Nanobody design against a DUF6888 domain-containing protein

The target is a DUF6888 domain-containing protein from Cyanophyceae.

Target sequence: MTNSEEQGANYSYEKYTAQLLTCFSLTYWATKMYLPVNVVRVDERTGQVFFLAGEETAILINRNGLWRLL

Starting nanobody, numbered sequentially rather than by an antibody scheme: QLQLVESGGGLVQPGGSLRLSCEASGFTYSELNVAWYRQAPGKQRELVAFIDDDGFTMYADSVKGRFTISRDNAKNTVYLQMNSLRPEDTAIYYCAKPDYSSTGKRKTYWGKGTPVTVSS

In silico complex, binder last:
């Protein structure tokens, strides 16, 4: 593998890795709590992810993967 | 008769510790998928921690490193060990367990709550 291709691919995955891990963890939690995952949406301006489980559990996932209830 | 009973709440000084218990009874399905929530006066109820029957755990960022969720399947009990308590942890703590109703609809069973006050 060339260093530039690996570094480019690694950089791309590393940029989103924390948000991907959080999104999976929240999806797993929602599934085990019998809550549908109703919305997953990226805000292109901020890079934050909005995650809605059921009707009322609204969560914001920051670029660093930390999440908080809204 | 399906019941979730929380216990272990109380008054504690900042920096102190409490261990909450959530005992589940009357469920015919023994899977202990349990979430702890808390609600301070005038605020929305918030998810604090979750544990499933495989040992997967999840924590709100505000409690990571301070709270630990665990379970004892023989006692049908889930615990929340709360260390390094802060005044902002003051709330009524509820445990919640999902199940399906007899008609197949999703239903969340809630305990009555156990109050936790962190102050001098």
């Amino acid at each position: 593998m060339t260093n530039s291709e690996e570094q480019g691919a690694n950089y791309s995955y590393e940029k989103y890795t924390a948000q991907l891990l959080t999104c999976f963890s929240l999806t797993y939690w929602a599934t085990k709590m019998y809550l549908p995952v109703n919305v997953v949406r990226v805000d292109e301006r901020t890079g934050q992810v909005f995650f809605l489980a059921g009707e009322e559990t609204a969560i914001l996932i920051n670029r660093n993967g930390l999440w908080r209830l809204l | 008769q399906l019941q979730l009973v929380e216990s272990g709440g109380g008054l504690v000084q900042p920096g102190g510790s409490l261990r909450l218990s959530c005992e589940a009874s009357g469920f015919t399905y023994s899977e202990l998928n349990v979430a702890w929530y808390r609600q301070a006066p005038g605020k929305q109820r918030e998810l604090v921690a979750f544990i499933d029957d495989d040992g997967f755990t999840m924590y709100a960022d505000s409690v990571k490193g301070r709270f630990t969720i665990s379970r004892d399947n023989a006692k049908n009990t889930v615990y929340l060990q709360m260390n390094s308590l802060r005044p902002e942890d003051t709330a009524i703590y509820y445990c919640a367990k999902p199940d399906y109703s007899s008609t197949g609809k999703r239903k969340t069973y809630w305990g009555k709550g156990t109050p936790v006050t962190v102050s001098s």

Every structure and binding outcome here is computed, not measured.

Problem. The first step makes N33Q and A35Y in CDR1. Binder Asn33 grazes target Lys32, and binder Ala35 rests against target Met33. How does the variant compare with the starting design?

Solution. It ranks lower, so the start remains the incumbent. The variant cannot be placed reliably on the target. A tyrosine may be too bulky for the space alanine fills, though either change could be responsible.

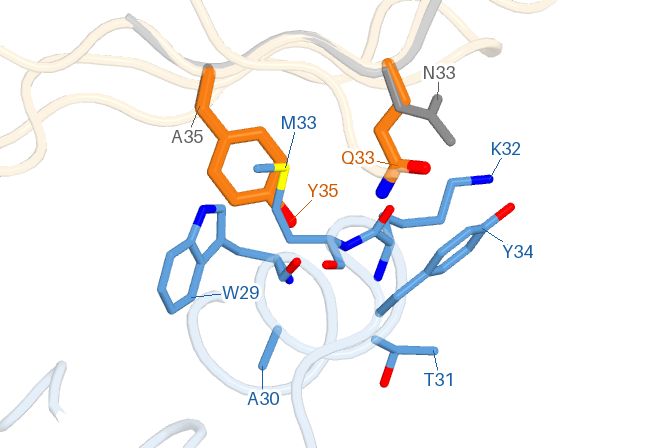
A35Y and N33Q are overlaid on the earlier pose, with old side chains gray, new ones orange and target residues, including Lys32 and Met33, blue. The close-ups each come from a single predicted structure, whose polar contacts are dashed; the discussion ignores those that don't recur across predictions.

Problem. Binder Phe56, in CDR2, lies against Ser25 and Tyr28 on a target helix. What does F56R do?

Solution. The change is predicted to destabilize the complex and is dropped. No dependable binding arrangement emerges. A flexible, charged arginine is probably a poor substitute for a flat, nonpolar ring beside target Tyr28.

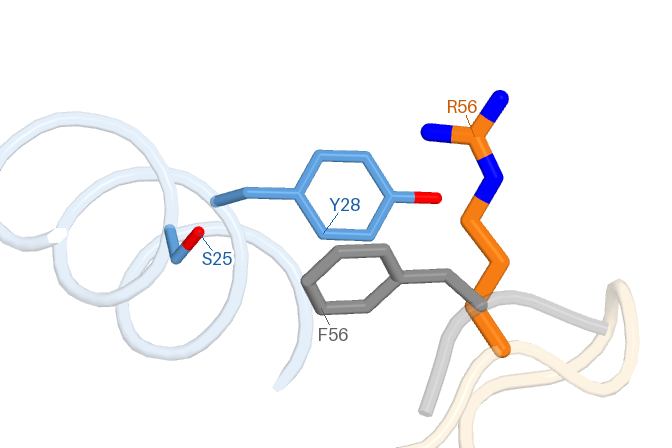
F56R is shown with target Ser25 and Tyr28.

Problem. F56D replaces that same ring, while P98I replaces a CDR3 proline that touches target Met33 and Tyr34. How does the pair fare?

Solution. It ranks worse, and the incumbent stays. The binding geometry is uncertain. Trading the ring for a charge may again cost packing, but the isoleucine's share is unknown.

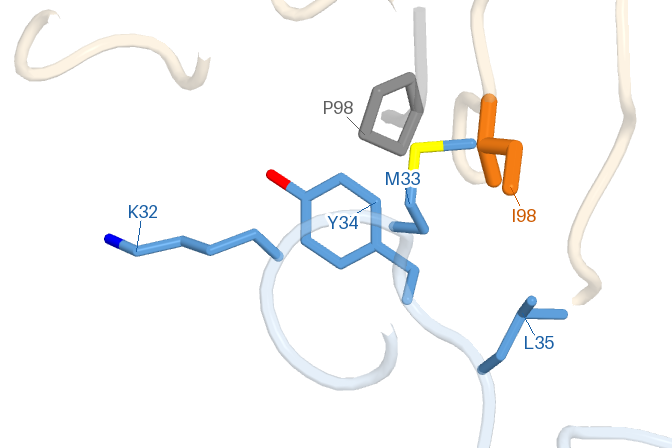
P98I appears with target Lys32, Met33, Tyr34 and Leu35.

Problem. This step makes D52N and M58D in CDR2. Binder Asp52 lies against target Tyr28 and Lys32, with a hydrogen bond to the first and a salt bridge to the second. Binder Met58 contacts target Leu26, Trp29 and Trp67. What follows?

Solution. The pair is expected to reduce affinity and is set aside. The model offers no trustworthy pose. Asparagine cannot form the salt bridge, and aspartate would bring a charge into a hydrophobic patch, which seems the likelier penalty.

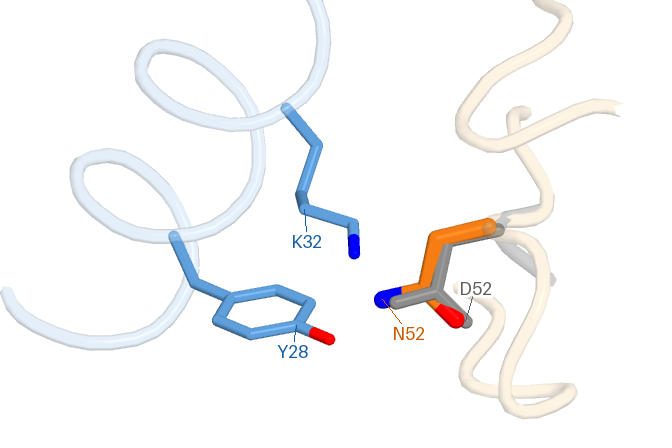
D52N is overlaid on the earlier pose beside target Tyr28 and Lys32.

Problem. Binder Thr103, in CDR3, has no lasting contact with the target. What is the effect of T103R?

Solution. The rank is essentially unchanged, so the incumbent stands. The arginine also finds no consistent partner. Binder Thr108 gains a hydrogen bond to the backbone of target Met33, without evident benefit.

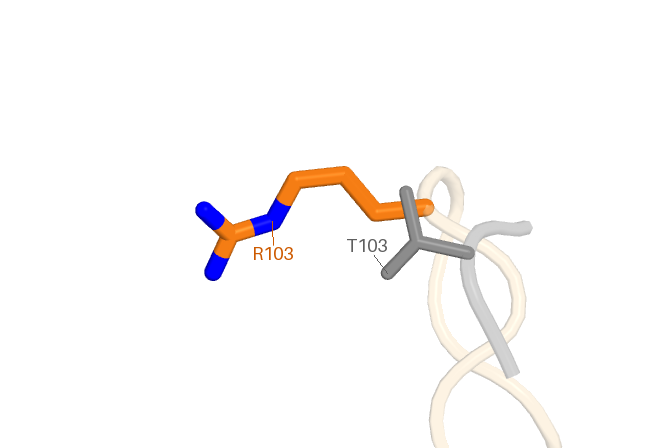
T103R is shown with no target residue close enough to draw.

Problem. D99S and Y100R alter neighbors in CDR3. Binder Asp99 only brushes target Tyr34, while binder Tyr100 packs against it. Where does the variant rank?

Solution. It comes out about level and is not adopted. Serine still brushes target Tyr34, and arginine takes over the packing, which suggests that this contact does not need an aromatic partner.

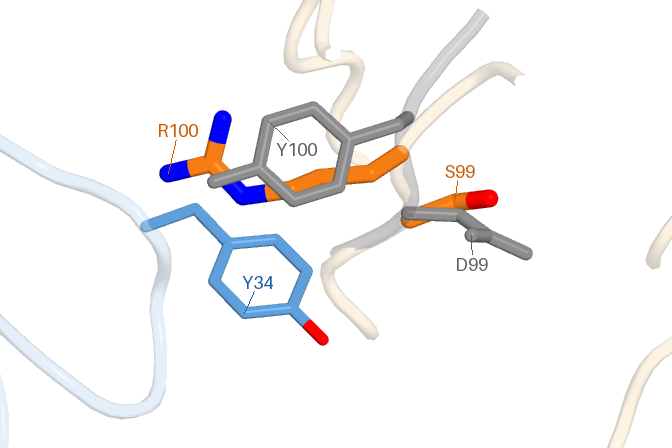
D99S and Y100R appear with target Tyr34.

Problem. Y100R now comes with P98V. Both original residues touch target Tyr34, and the proline also meets target Met33. What happens?

Solution. The variant ranks about the same, leaving the incumbent in place. Both new residues keep those contacts, while binder Arg106 adds a hydrogen bond to the backbone of target Met33 and packing against target Leu35. Valine, close to proline in size, appears to be tolerated.

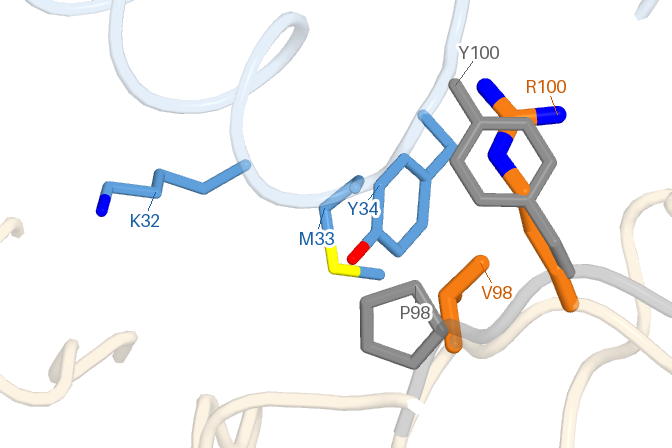
P98V and Y100R are drawn with target Lys32, Met33 and Tyr34.

Problem. In CDR2, D52S replaces the aspartate bonded to target Tyr28 and Lys32, and M58L replaces the methionine against target Leu26, Trp29 and Trp67. How does this combination fare?

Solution. It ranks far higher and becomes the incumbent. Binder Ser52 keeps only packing against target Lys32, while binder Asp54 now hydrogen bonds to target Tyr28. Binder Leu58 sits against both tryptophans. Leucine may fit the hydrophobic patch with less flexibility to lose, and the small serine may let the loop settle, but the two effects cannot be separated.

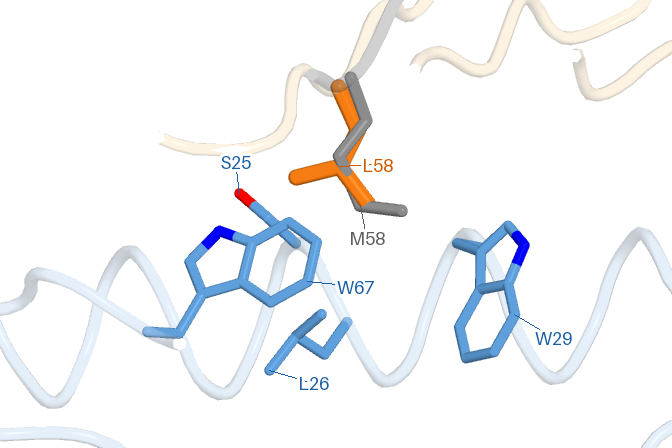
M58L is shown among target Ser25, Leu26, Trp29 and Trp67.

Problem. The next step makes P98L and D99V in CDR3. Binder Pro98 contacts target Met33 and Tyr34, and binder Asp99 skims the latter. What is the outcome?

Solution. The changes are predicted to destabilize the complex greatly and are discarded. No reliable pose is found. Leucine may reach too far for a site that accepts proline or valine, although the loss of aspartate could also disturb the loop.

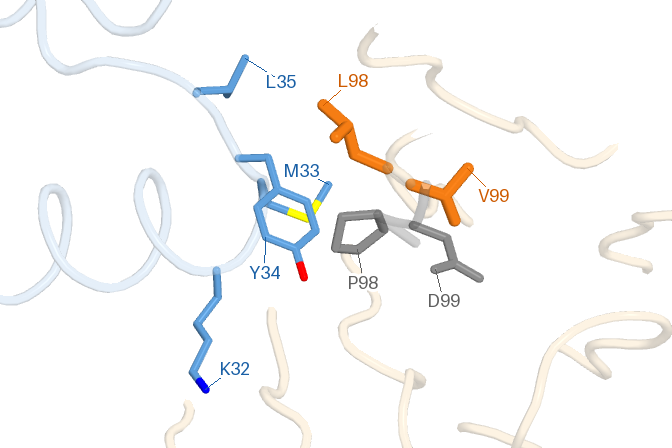
P98L and D99V appear with target Lys32, Met33, Tyr34 and Leu35.

Problem. In the incumbent, binder Asn33 leans on target Lys32 and binder Tyr100 on target Tyr34. What do N33H and Y100W do together?

Solution. The variant ranks worse, and neither change is kept. Histidine and tryptophan touch the same partners as before, so the contacts do not explain the decline. The larger side chains may fit less comfortably.

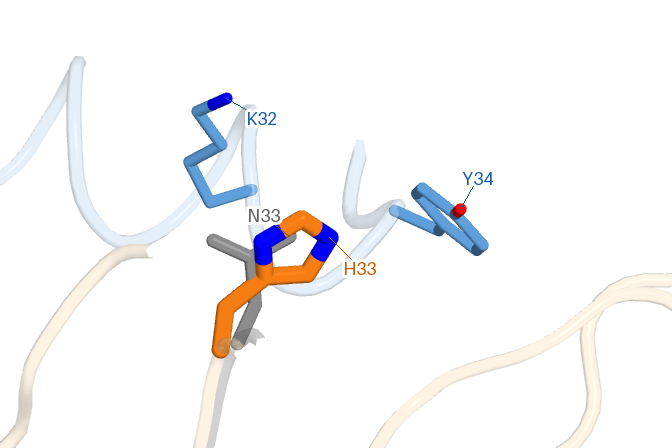
N33H is drawn with target Lys32 and Tyr34.

Problem. Binder Asp54, in CDR2, hydrogen bonds to target Tyr28. How does D54L compare?

Solution. It is expected to reduce affinity, so the aspartate stays. Leucine hardly reaches target Tyr28, and binder Ser52 shifts its packing from target Lys32 to that tyrosine. The likely cost is the hydrogen bond, which a hydrocarbon side chain cannot make.

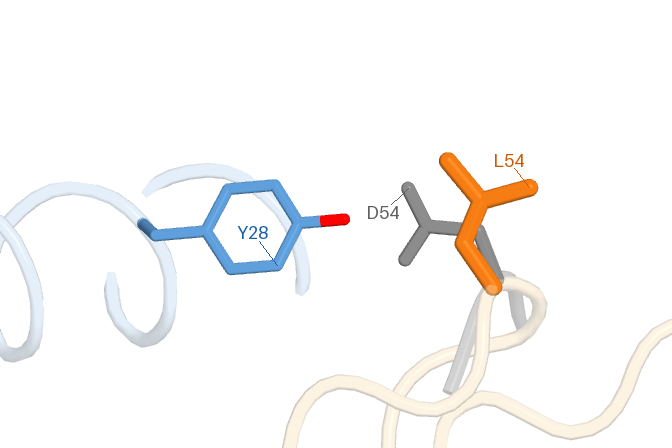
D54L is shown beside target Tyr28.

Problem. T103R returns on the present incumbent, where binder Thr103 still has no persistent target contact. What does it do here?

Solution. Again the rank hardly moves, and threonine is retained. The arginine does not engage the target, which probably accounts for the lack of effect.

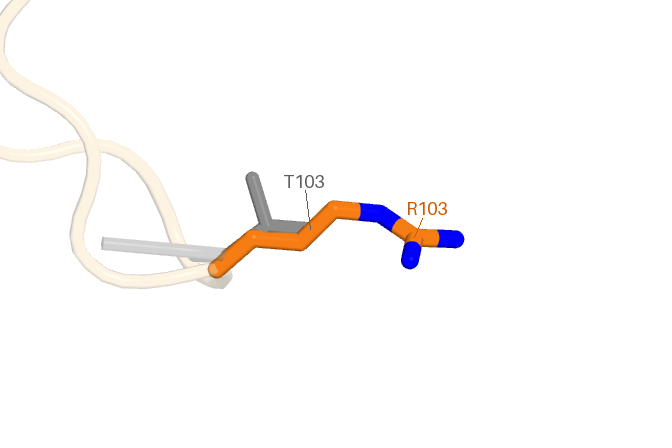
T103R appears without any target residue near enough to include.

Problem. This step combines A35I in CDR1 with K97W in CDR3. Binder Ala35 touches target Met33, whereas binder Lys97 has no regular target partner. Where does the pair land?

Solution. It ranks far lower, and the incumbent holds. Isoleucine still meets target Met33, and the new tryptophan forms no lasting contact. Binder Leu58 and Arg106 pick up target Leu26 and Leu35, respectively, but binder Leu47 loses target Trp67. Added bulk at either position may shift how the nanobody sits.

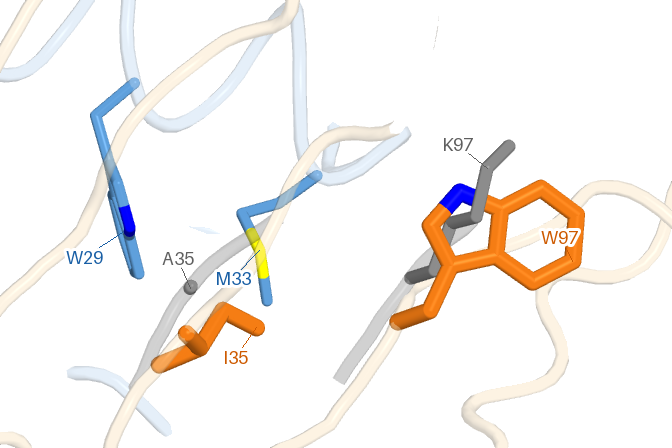
A35I and K97W are drawn with target Trp29 and Met33.

Problem. N33I replaces the CDR1 asparagine against target Lys32, and Y100Q replaces the CDR3 tyrosine against target Tyr34. What results?

Solution. The pair is expected to enhance affinity greatly, and both changes carry forward. Binder Ile33 packs against target Lys32, while binder Gln100 only grazes target Tyr34. Tyr37 of the binder's framework gains a hydrogen bond to target Trp29, and binder Ser52 leaves target Lys32 to contact and hydrogen bond with target Tyr28. Isoleucine may suit the hydrocarbon stem of the lysine, and removing the ring may let the interface adjust, but neither change is tested alone.

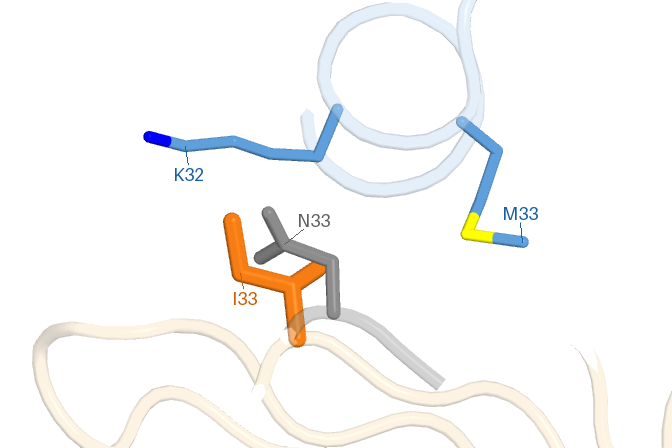
N33I is shown with target Lys32 and Met33.

Problem. Binder Gly104, in CDR3, makes no sustained contact with the target. What does G104K do?

Solution. The variant ranks better and becomes the incumbent. The lysine has no steady partner either. The backbone of binder Asp99 gains a hydrogen bond to target Tyr34, while binder Thr108 loses one to the backbone of target Met33. Direct contacts do not explain the gain, though replacing a flexible glycine may favor a useful loop shape.

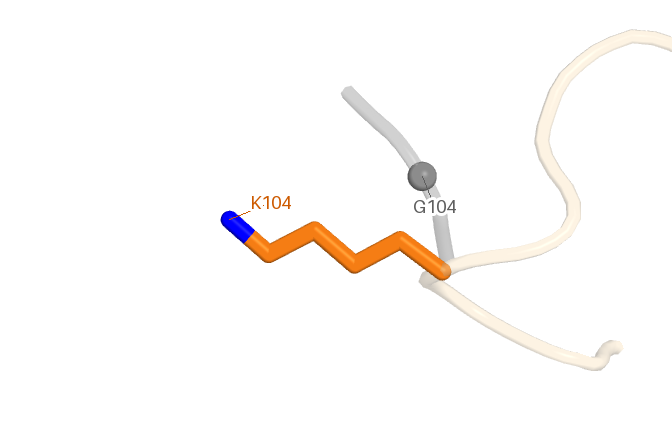
G104K is shown with no target residue within drawing range.

Problem. F56M replaces the CDR2 ring against target Ser25 and Tyr28, and P98L replaces the CDR3 proline against target Met33 and Tyr34. How does the variant rank?

Solution. It ranks far worse and is not kept. Its placement on the target is unresolved. Both positions have figured in earlier losses, so the missing ring, the longer leucine or both may be responsible.

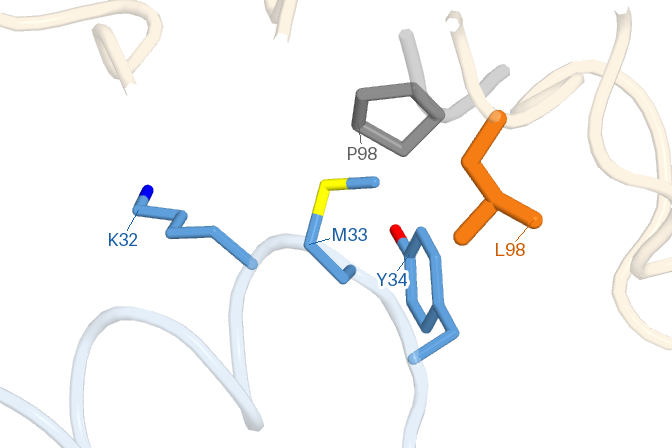
P98L appears with target Lys32, Met33 and Tyr34.

The best design overall carries N33I, D52S, M58L, Y100Q and G104K. It ranks far higher than the start, and its interface is predicted with confidence.

Final sequence: QLQLVESGGGLVQPGGSLRLSCEASGFTYSELIVAWYRQAPGKQRELVAFISDDGFTLYADSVKGRFTISRDNAKNTVYLQMNSLRPEDTAIYYCAKPDQSSTKKRKTYWGKGTPVTVSS

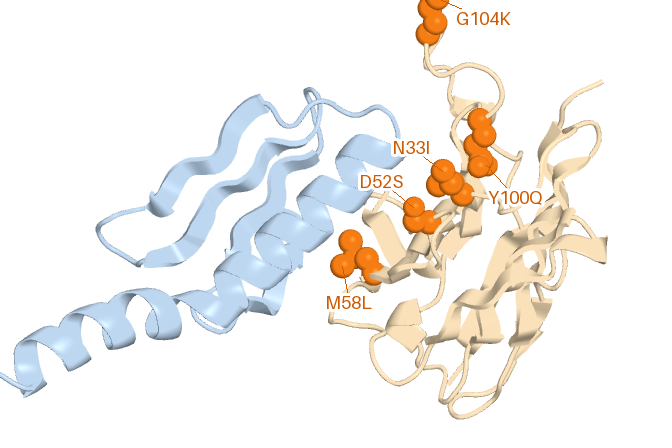
The final complex is shown with the target pale blue, the binder pale orange and the side chains that differ from the start as orange spheres.

The predictions favor a binder that covers the target's helical face from Ser25 to Met33, along with nearby Trp67, with mostly nonpolar side chains. Binder Leu47, Phe50 and Leu58 gather around target Trp29, binder Phe56 lays a ring against target Ser25 and Tyr28, and binder Ile33 meets target Lys32. Beside target Met33, compact residues are favored: alanine at binder position 35 and proline at 98, where valine also seems acceptable.

Polar contacts complete the modelled interface. Binder Asp53 forms a salt bridge with target Lys32, and binder Asp54 hydrogen bonds to target Tyr28, with a small serine nearby at binder position 52. Framework residues Tyr37, Gln44 and Asp61 hydrogen bond to target Trp29 and the backbones of target Leu70 and Trp67, respectively. CDR3 holds target Tyr34 through binder Pro98, Arg106 and the Asp99 backbone. That loop needs no ring at position 100 and does better with lysine than glycine at 104.

The predictions argue against arginine in place of binder Phe56 and against leucine in place of binder Asp54. Less certainly, because the evidence comes from paired changes, they also disfavor aspartate at binder positions 56 and 58, bulky residues at 35, and leucine or isoleucine at 98.